The target was the archaeal large ribosomal subunit protein uL5, or a portion of it, and the binder was a helical minibinder of 72 residues.

Target sequence: MASMKEIQVEKVTLNIGTGKPGPELEKALKLLEQITGVKPVETKTQKRIPSWSLRPGLSIGAKVTLRGEKAVEVLKRLLDAVEYYIPSKKFDNEGNFSFGIKEYIDIPGMKYNMDIGIMGLEVAVTLKRPGFRIKRRMIKTKKIPRRHRISKEEAIKFMQENFNVKTEQEGEE

Starting binder sequence: DRLKNLINNIKQAYRYIKKGDFSKKQRRNLKKLLKRLKRKLKRMQKKGIYKKIVKILLKIVEILQKMLKEMQ

In silico complex, binder last:
Amino acid sequence: MASMKEIQVEKVTLNIGTGKPGPELEKALKLLEQITGVKPVETKTQKRIPSWSLRPGLSIGAKVTLRGEKAVEVLKRLLDAVEYYIPSKKFDNEGNFSFGIKEYIDIPGMKYNMDIGIMGLEVAVTLKRPGFRIKRRMIKTKKIPRRHRISKEEAIKFMQENFNVKTEQEGEE
Amino acid sequence: DRLKNLINNIKQAYRYIKKGDFSKKQRRNLKKLLKRLKRKLKRMQKKGIYKKIVKILLKIVEILQKMLKEMQ
Repeated sequence: MASMKEIQVEKVTLNIGTGKPGPELEKALKLLEQITGVKPVETKTQKRIPSWSLRPGLSIGAKVTLRGEKAVEVLKRLLDAVEYYIPSKKFDNEGNFSFGIKEYIDIPGMKYNMDIGIMGLEVAVTLKRPGFRIKRRMIKTKKIPRRHRISKEEAIKFMQENFNVKTEQEGEE
Repeated sequence: DRLKNLINNIKQAYRYIKKGDFSKKQRRNLKKLLKRLKRKLKRMQKKGIYKKIVKILLKIVEILQKMLKEMQ
């Protein structure tokens, strides 16, 4: 029974898909920076563009990835925006989950910005289980990354206990 | 919490409307914002949450909607 209680938030990714460059992409970048305080990056279609007759390097969205304590802080705000409700179906079998926020104004600390208008975003959360790579042998570089799989049930339990998430099946979807 | 967010965004809408310097697209977005804030307040009212302040905020949002309409 390894000490698996230490499930942690590996990263939180905020993504806004615009499907094309232009003013909406600029607004998405501005919004993500306002939410997180971190410069977002453009999401580009590189290897898939030729197969869909799309131009290489075309920006189709904006994303920002957060790690560490910043990720946890922002995640709590994002969860508040959905009233801490994440249906169990949003969790996958690898311990990750996602949810959408329809209106960024629902996020605590966000004020309506007339230059951005009305916009939503998608949130993807990656959980991890730290292993034994801590200083036990300084670095065992041959040790495989400690990405122990996290079951759906474990991810749900972790979020219920540590973030007060509700996944009530009685609630309507 | 959710009520605090609503109050802050109502204040922001007021600030923009009072300033009065916005494009046609921005005006449309302000209309959408006020409609959304009103809808959320009505849901809170239906649930009986924060009864008194929600009633006041609804009146404020309705006043802001009228102000915005007259600026068209």

The site combined hydrophobic target residues (Ile105, Tyr112, Met114 and Ile118) and an accessible loop backbone with charged residues, including Glu24, Lys27, Glu83, Glu103 and Asp106. The binder faced it with helices 1 and 2. All structures and outcomes below were computed predictions, not measurements. Each variant was compared with the baseline, the best design up to that point.

## Variant 1

For p.Tyr16Leu + p.Lys25Glu, the predicted binding verdict was favorable. In binder helix 1, Leu16 still rested against target Tyr112 and Met114, although the tyrosine's hydrogen bond to the Met114 backbone was lost, as was binder Leu30's contact with Met114. In helix 2, Lys25 had paired with target Glu24 while lying near the positive Lys27, whereas Glu25 formed a salt bridge with Lys27. Turning that repulsion into attraction may have helped, but neither edit was tested alone. Both were carried forward.

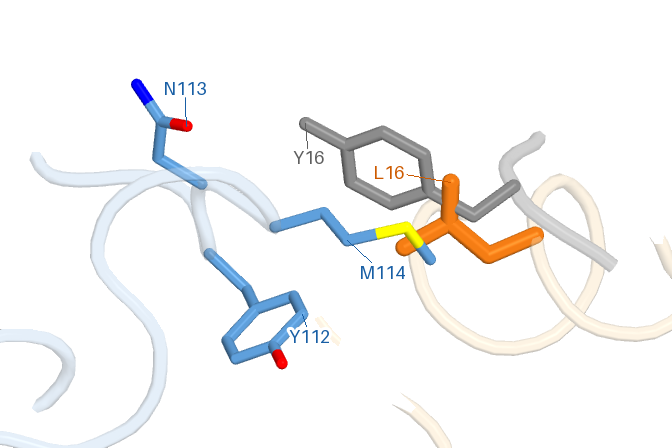
The p.Tyr16Leu edit, with the old side chain in gray, the new one in orange and target Tyr112, Asn113 and Met114 in blue. The close-ups each come from a single predicted structure, whose polar contacts are dashed; only those that persist from model to model count as bonds in the text.

## Variant 2

Benchmarked against the baseline, p.Glu25Tyr ranked lower for predicted binding. The edit removed the carboxylate that had paired with target Lys27, a plausible cost. The tyrosine could not be placed reliably, so its own contacts remained unknown. The binder kept Glu25.

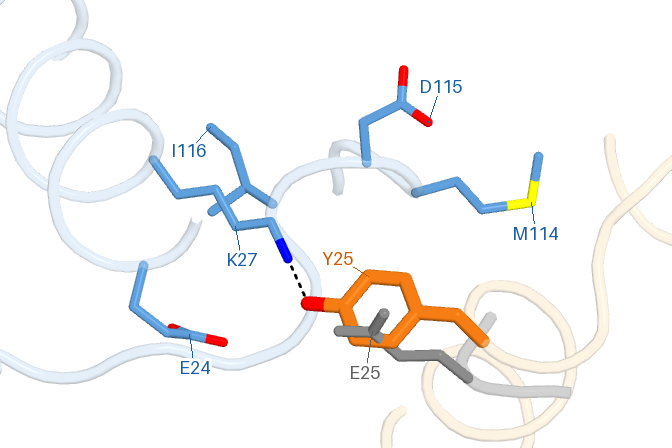
The p.Glu25Tyr edit with target Glu24, Lys27, Met114, Asp115 and Ile116.

## Variant 3

The combination p.Lys35Ala + p.Lys38Met + p.Lys40Leu + p.Ile60Val was predicted to destabilize binding. Binder Lys40, in helix 2, had lain against target Asp106 and formed a salt bridge with it, while the uncharged leucine only grazed it. Positions 35 and 38 in helix 2 and 60 in helix 3 had no consistent target contact before or after. The lost ion pair was the visible difference, but indirect effects of the other edits could not be excluded. None was kept.

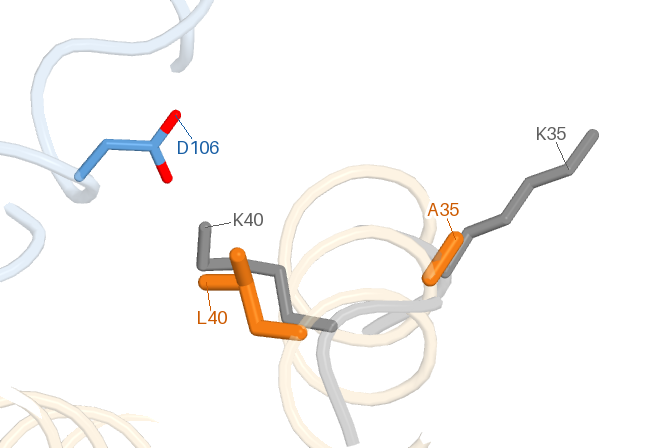
The p.Lys40Leu and p.Lys35Ala edits with target Asp106.

## Variant 4

As a result of p.Arg36His, predicted affinity increased greatly. Both side chains at this helix 2 position packed against target Glu103 and Ile105, but histidine replaced the arginine's salt bridge to target Asp106 with a hydrogen bond. Binder Leu30 also regained contact with target Met114. The gain belonged to this single edit, suggesting that a compact polar ring suited this mixed acidic and hydrophobic patch better than a long, flexible cation. His36 entered the baseline.

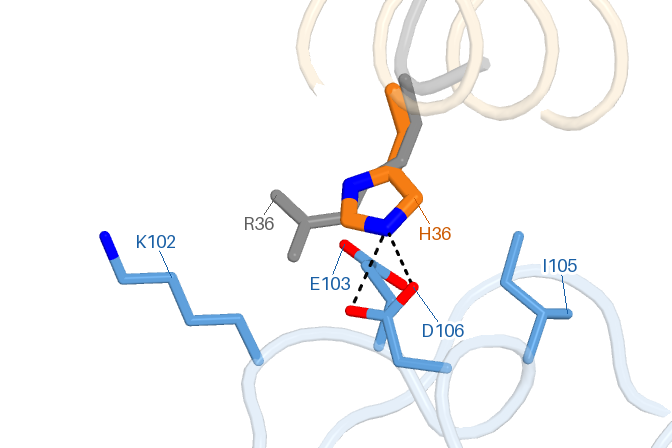
The p.Arg36His edit with target Lys102, Glu103, Ile105 and Asp106.

## Variant 5

With p.Leu16Phe + p.Lys40Ala, the modelled grip on the target was far looser than before. Binder Phe16 met target Tyr112 and Met114 as leucine had, while Ala40 gave up the salt bridge to target Asp106. Elsewhere, binder Gln12, Phe22 and Asn29 lost their packing against target Lys111, Met114 and Ile118, respectively. Binder Arg2 gained a hydrogen bond to the target Asp80 backbone, and binder Leu33 reached Ile118. These scattered changes suggested a shift in how the helices sat, to which either edit might have contributed. Both were discarded.

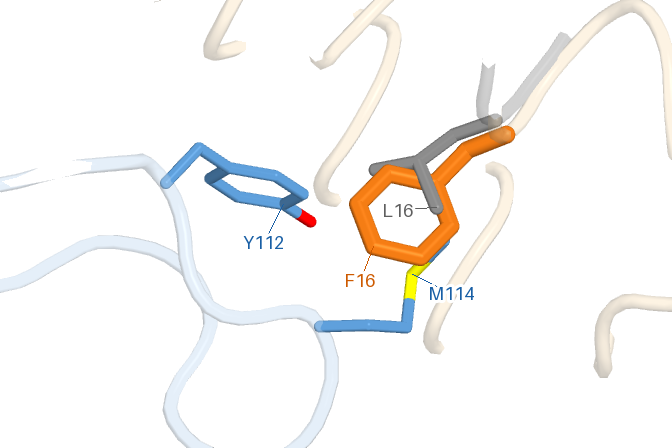
The p.Leu16Phe edit with target Tyr112 and Met114.

## Variant 6

Against the target, p.Gln12Ile + p.Leu30Phe was predicted to perform better than the baseline. In helix 1, Gln12 had contacted target Lys111 and Tyr112 and hydrogen-bonded to the Tyr112 backbone; Ile12 kept only the Lys111 contact. In helix 2, Phe30 preserved the leucine's packing against target Tyr112 and Met114. Binder Phe22 lost contact with Met114, and binder Arg15 and Glu25 no longer lay close to the like charges of target Lys111 and Glu24, respectively. Fuller hydrophobic coverage or reduced repulsion might have outweighed the lost contacts, although the edits' contributions were not separated. Both were retained.

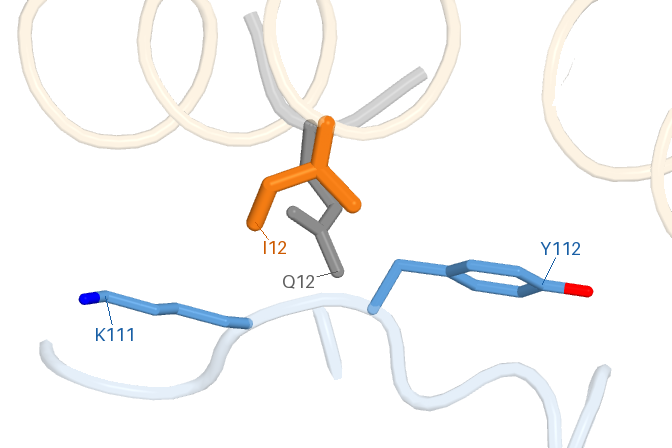
The p.Gln12Ile edit with target Lys111 and Tyr112.

## Variant 7

For p.Asp1Ser + p.Leu37Phe + p.Lys47Arg + p.Leu58Ile, the computed binding verdict was favorable. In helix 2, Leu37 had scarcely reached target Ile105, whereas the larger Phe37 packed against it, and binder Leu33 gained contact with target Ile118. Farther along that helix, Arg47 maintained the lysine's salt bridge to target Glu83. Position 1 at the amino terminus and position 58 in helix 3 made no lasting target contact in either form. Improved hydrophobic packing was a reasonable but unproven explanation. All four edits were carried forward.

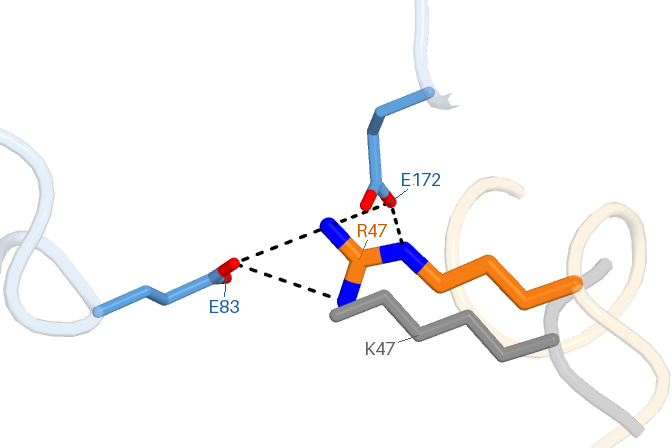
The p.Lys47Arg edit with target Glu83 and Glu172.

## Variant 8

Compared with the baseline, p.Leu33Phe + p.Lys40Met ranked far lower for predicted binding. Leu33, in binder helix 2, had contacted target Ile105, Tyr112 and Ile118, and phenylalanine lost the last of these. Binder Met40 lay against target Asp106 but could not reproduce the lysine's salt bridge. Target Met114 exchanged its contact with binder Phe30 for one with Phe22. The ring may have fitted poorly in a space that leucine already filled, though its effect could not be distinguished from that of the lost charge. Neither edit was kept.

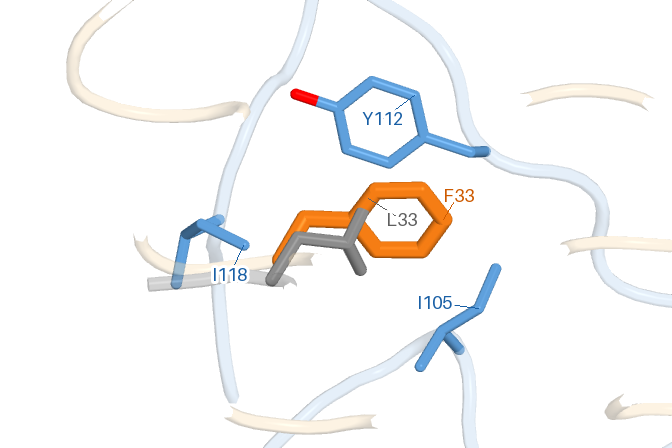
The p.Leu33Phe edit with target Ile105, Tyr112 and Ile118.

## Variant 9

The single edit p.Asn9Tyr was predicted to be strongly destabilizing for binding. Asn9, in binder helix 1, had hydrogen-bonded to the backbone of target Met110 and Tyr112. A small amide can both donate and accept hydrogen bonds along a loop backbone, in a geometry that a bulky phenol would be unlikely to match. This explanation remained an inference because the tyrosine's placement was uncertain. Asn9 was retained.

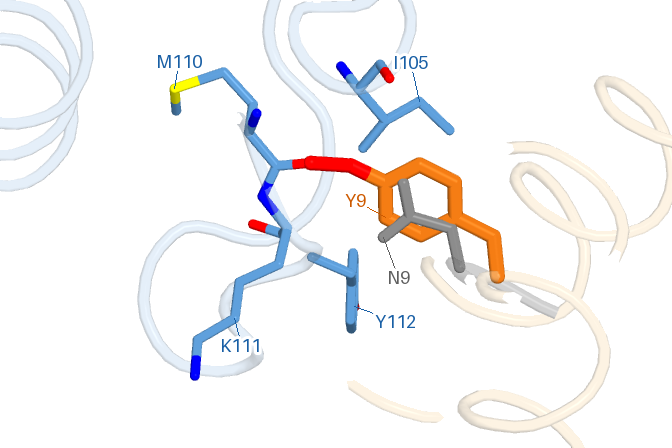
The p.Asn9Tyr edit with target Ile105, Met110, Lys111 and Tyr112.

## Variant 10

Following p.Phe22Tyr + p.Lys40Leu, predicted affinity held about steady. Either ring at position 22, in a binder loop, only brushed target Met114. Binder Leu40 again left a marginal contact in place of the salt bridge to target Asp106, while binder Arg2 gained a salt bridge with target Glu83. The Lys40 ion pair thus appeared dispensable in this setting, possibly because other interactions compensated. The baseline was unchanged.

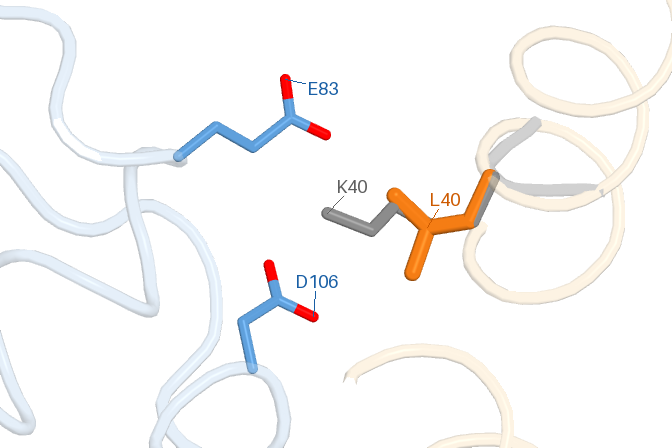
The p.Lys40Leu edit with target Glu83 and Asp106.

## Variant 11

The p.Glu25Asp + p.Gln26Met variant's predicted grip was looser than the baseline's. Binder Glu25 had paired with target Lys27, despite again lying near target Glu24, whereas Asp25 made no persistent contact. Next to it in helix 2, Met26 rested on target Met114 as glutamine had. Aspartate may have been too short to reach Lys27, although a cost from the methionine was also possible. Both edits were dropped.

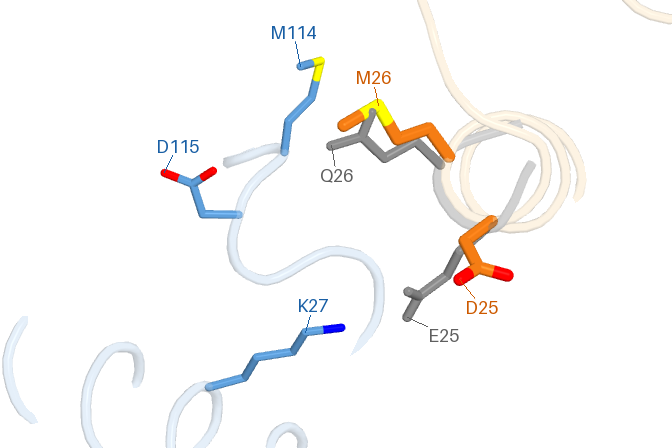
The p.Gln26Met and p.Glu25Asp edits with target Lys27, Met114 and Asp115.

## Variant 12

Against the target, p.Glu62Lys + p.Met71Gln performed about on par with the baseline in the predictions. Binder position 62 lay in helix 3 and position 71 in the terminal loop, and neither engaged the target before or after. This was consistent with the small consequence of reversing one charge and adding polarity at the tail. The edits were not adopted.

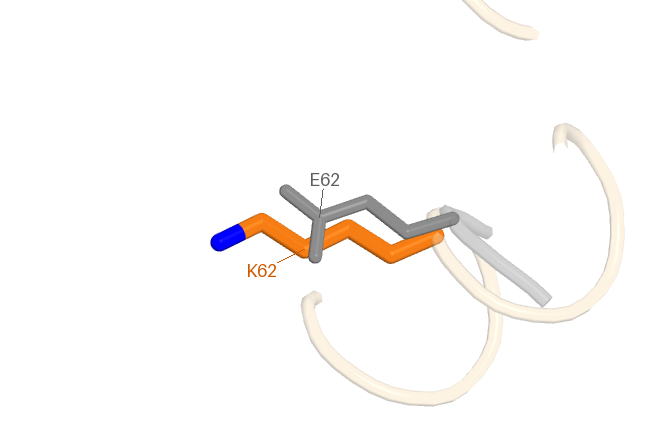
The p.Glu62Lys edit, with no target residue near enough to be drawn.

## Variant 13

For p.Lys46Arg + p.Lys66Arg, the predicted binding verdict was neutral. These edits, in helices 2 and 3 respectively, conserved positive charge at positions lacking stable target contacts, and neither arginine found a partner on the target. The lysines stayed in the baseline.

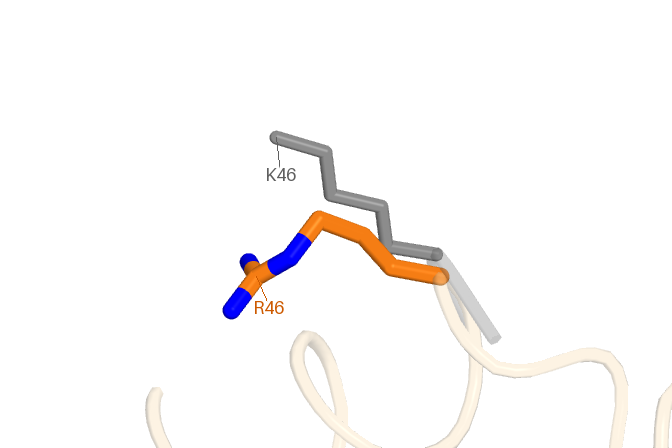
The p.Lys46Arg edit, with no target residue close enough to appear.

## Variant 14

Benchmarked against the baseline, the reversion p.Arg47Lys ranked about equally for predicted binding. Either cation at this helix 2 position formed a salt bridge with target Glu83. Their equivalence suggested that the gain in variant 7 had come from one or more of its other edits. Arg47 remained.

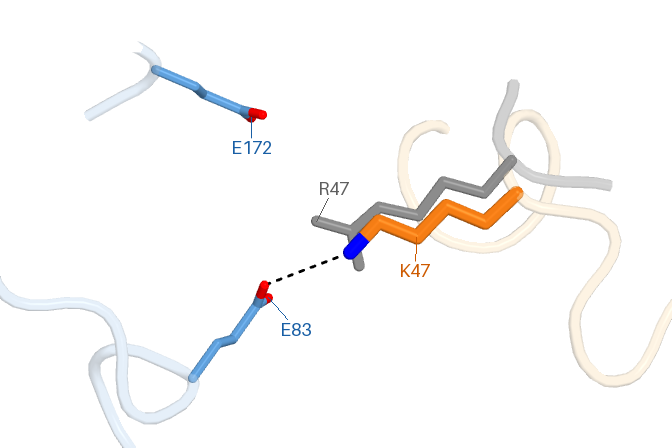
The p.Arg47Lys edit with target Glu83 and Glu172.

## Variant 15

The combination p.Asn5Gln + p.Lys19Ala + p.Arg39Met + p.Ile63Met was computed to be neutral for binding. In binder helix 1, Asn5 had hydrogen-bonded to the backbone of target Ile105. The longer Gln5 kept that bond, added others to the backbone of target Ile107, Gly109 and Met110, and lay against Pro108. Binder positions 19, 39 and 63, one in each helix, had no sustained target contact in either form. The richer contacts did not explain the unchanged ranking, and none of the edits was kept.

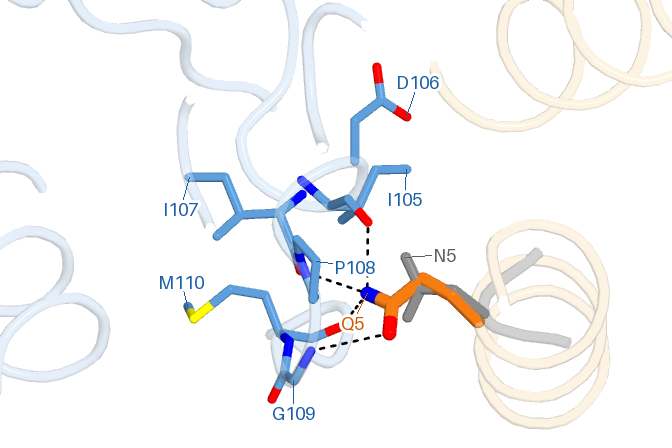
The p.Asn5Gln edit with target Ile105 through Met110.

## Final design and interface preferences

The best design was variant 7, which ranked far above the starting binder for predicted binding and had a confidently modelled interface. It carried p.Asp1Ser + p.Gln12Ile + p.Tyr16Leu + p.Lys25Glu + p.Leu30Phe + p.Arg36His + p.Leu37Phe + p.Lys47Arg + p.Leu58Ile.

Final binder sequence: SRLKNLINNIKIAYRLIKKGDFSKEQRRNFKKLLKHFKRKLKRMQKRGIYKKIVKILIKIVEILQKMLKEMQ

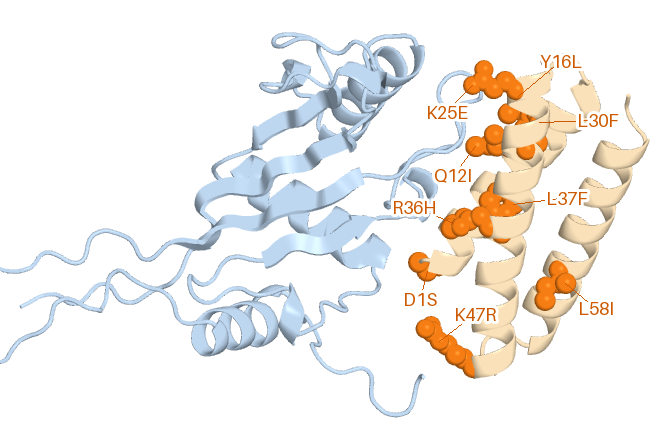
The final complex, with the target in pale blue, the binder in pale orange and side chains differing from the start as orange spheres.

The predictions favored a hydrophobic binder face over target Ile105, Tyr112, Met114 and Ile118, with leucines at positions 16 and 33 and phenylalanines at 30 and 37, alongside Ile12 against target Lys111. These positions were only ever edited in combinations. Single edits supported the polar preferences more directly: a small amide at binder position 9 for the backbone of target Met110 and Tyr112, histidine at 36 beside target Glu103, Ile105 and Asp106, and glutamate at 25 opposite target Lys27. Either lysine or arginine at 47 served target Glu83.

The predictions disfavored tyrosine at binder positions 9 and 25 and, within combinations, aspartate at 25 and phenylalanine at 16 or 33. Keeping binder Lys40 opposite target Asp106 appeared the safer choice, although one variant tolerated its loss. Edits confined to positions that did not contact the target brought no predicted gain, and additional hydrogen bonds did not guarantee one.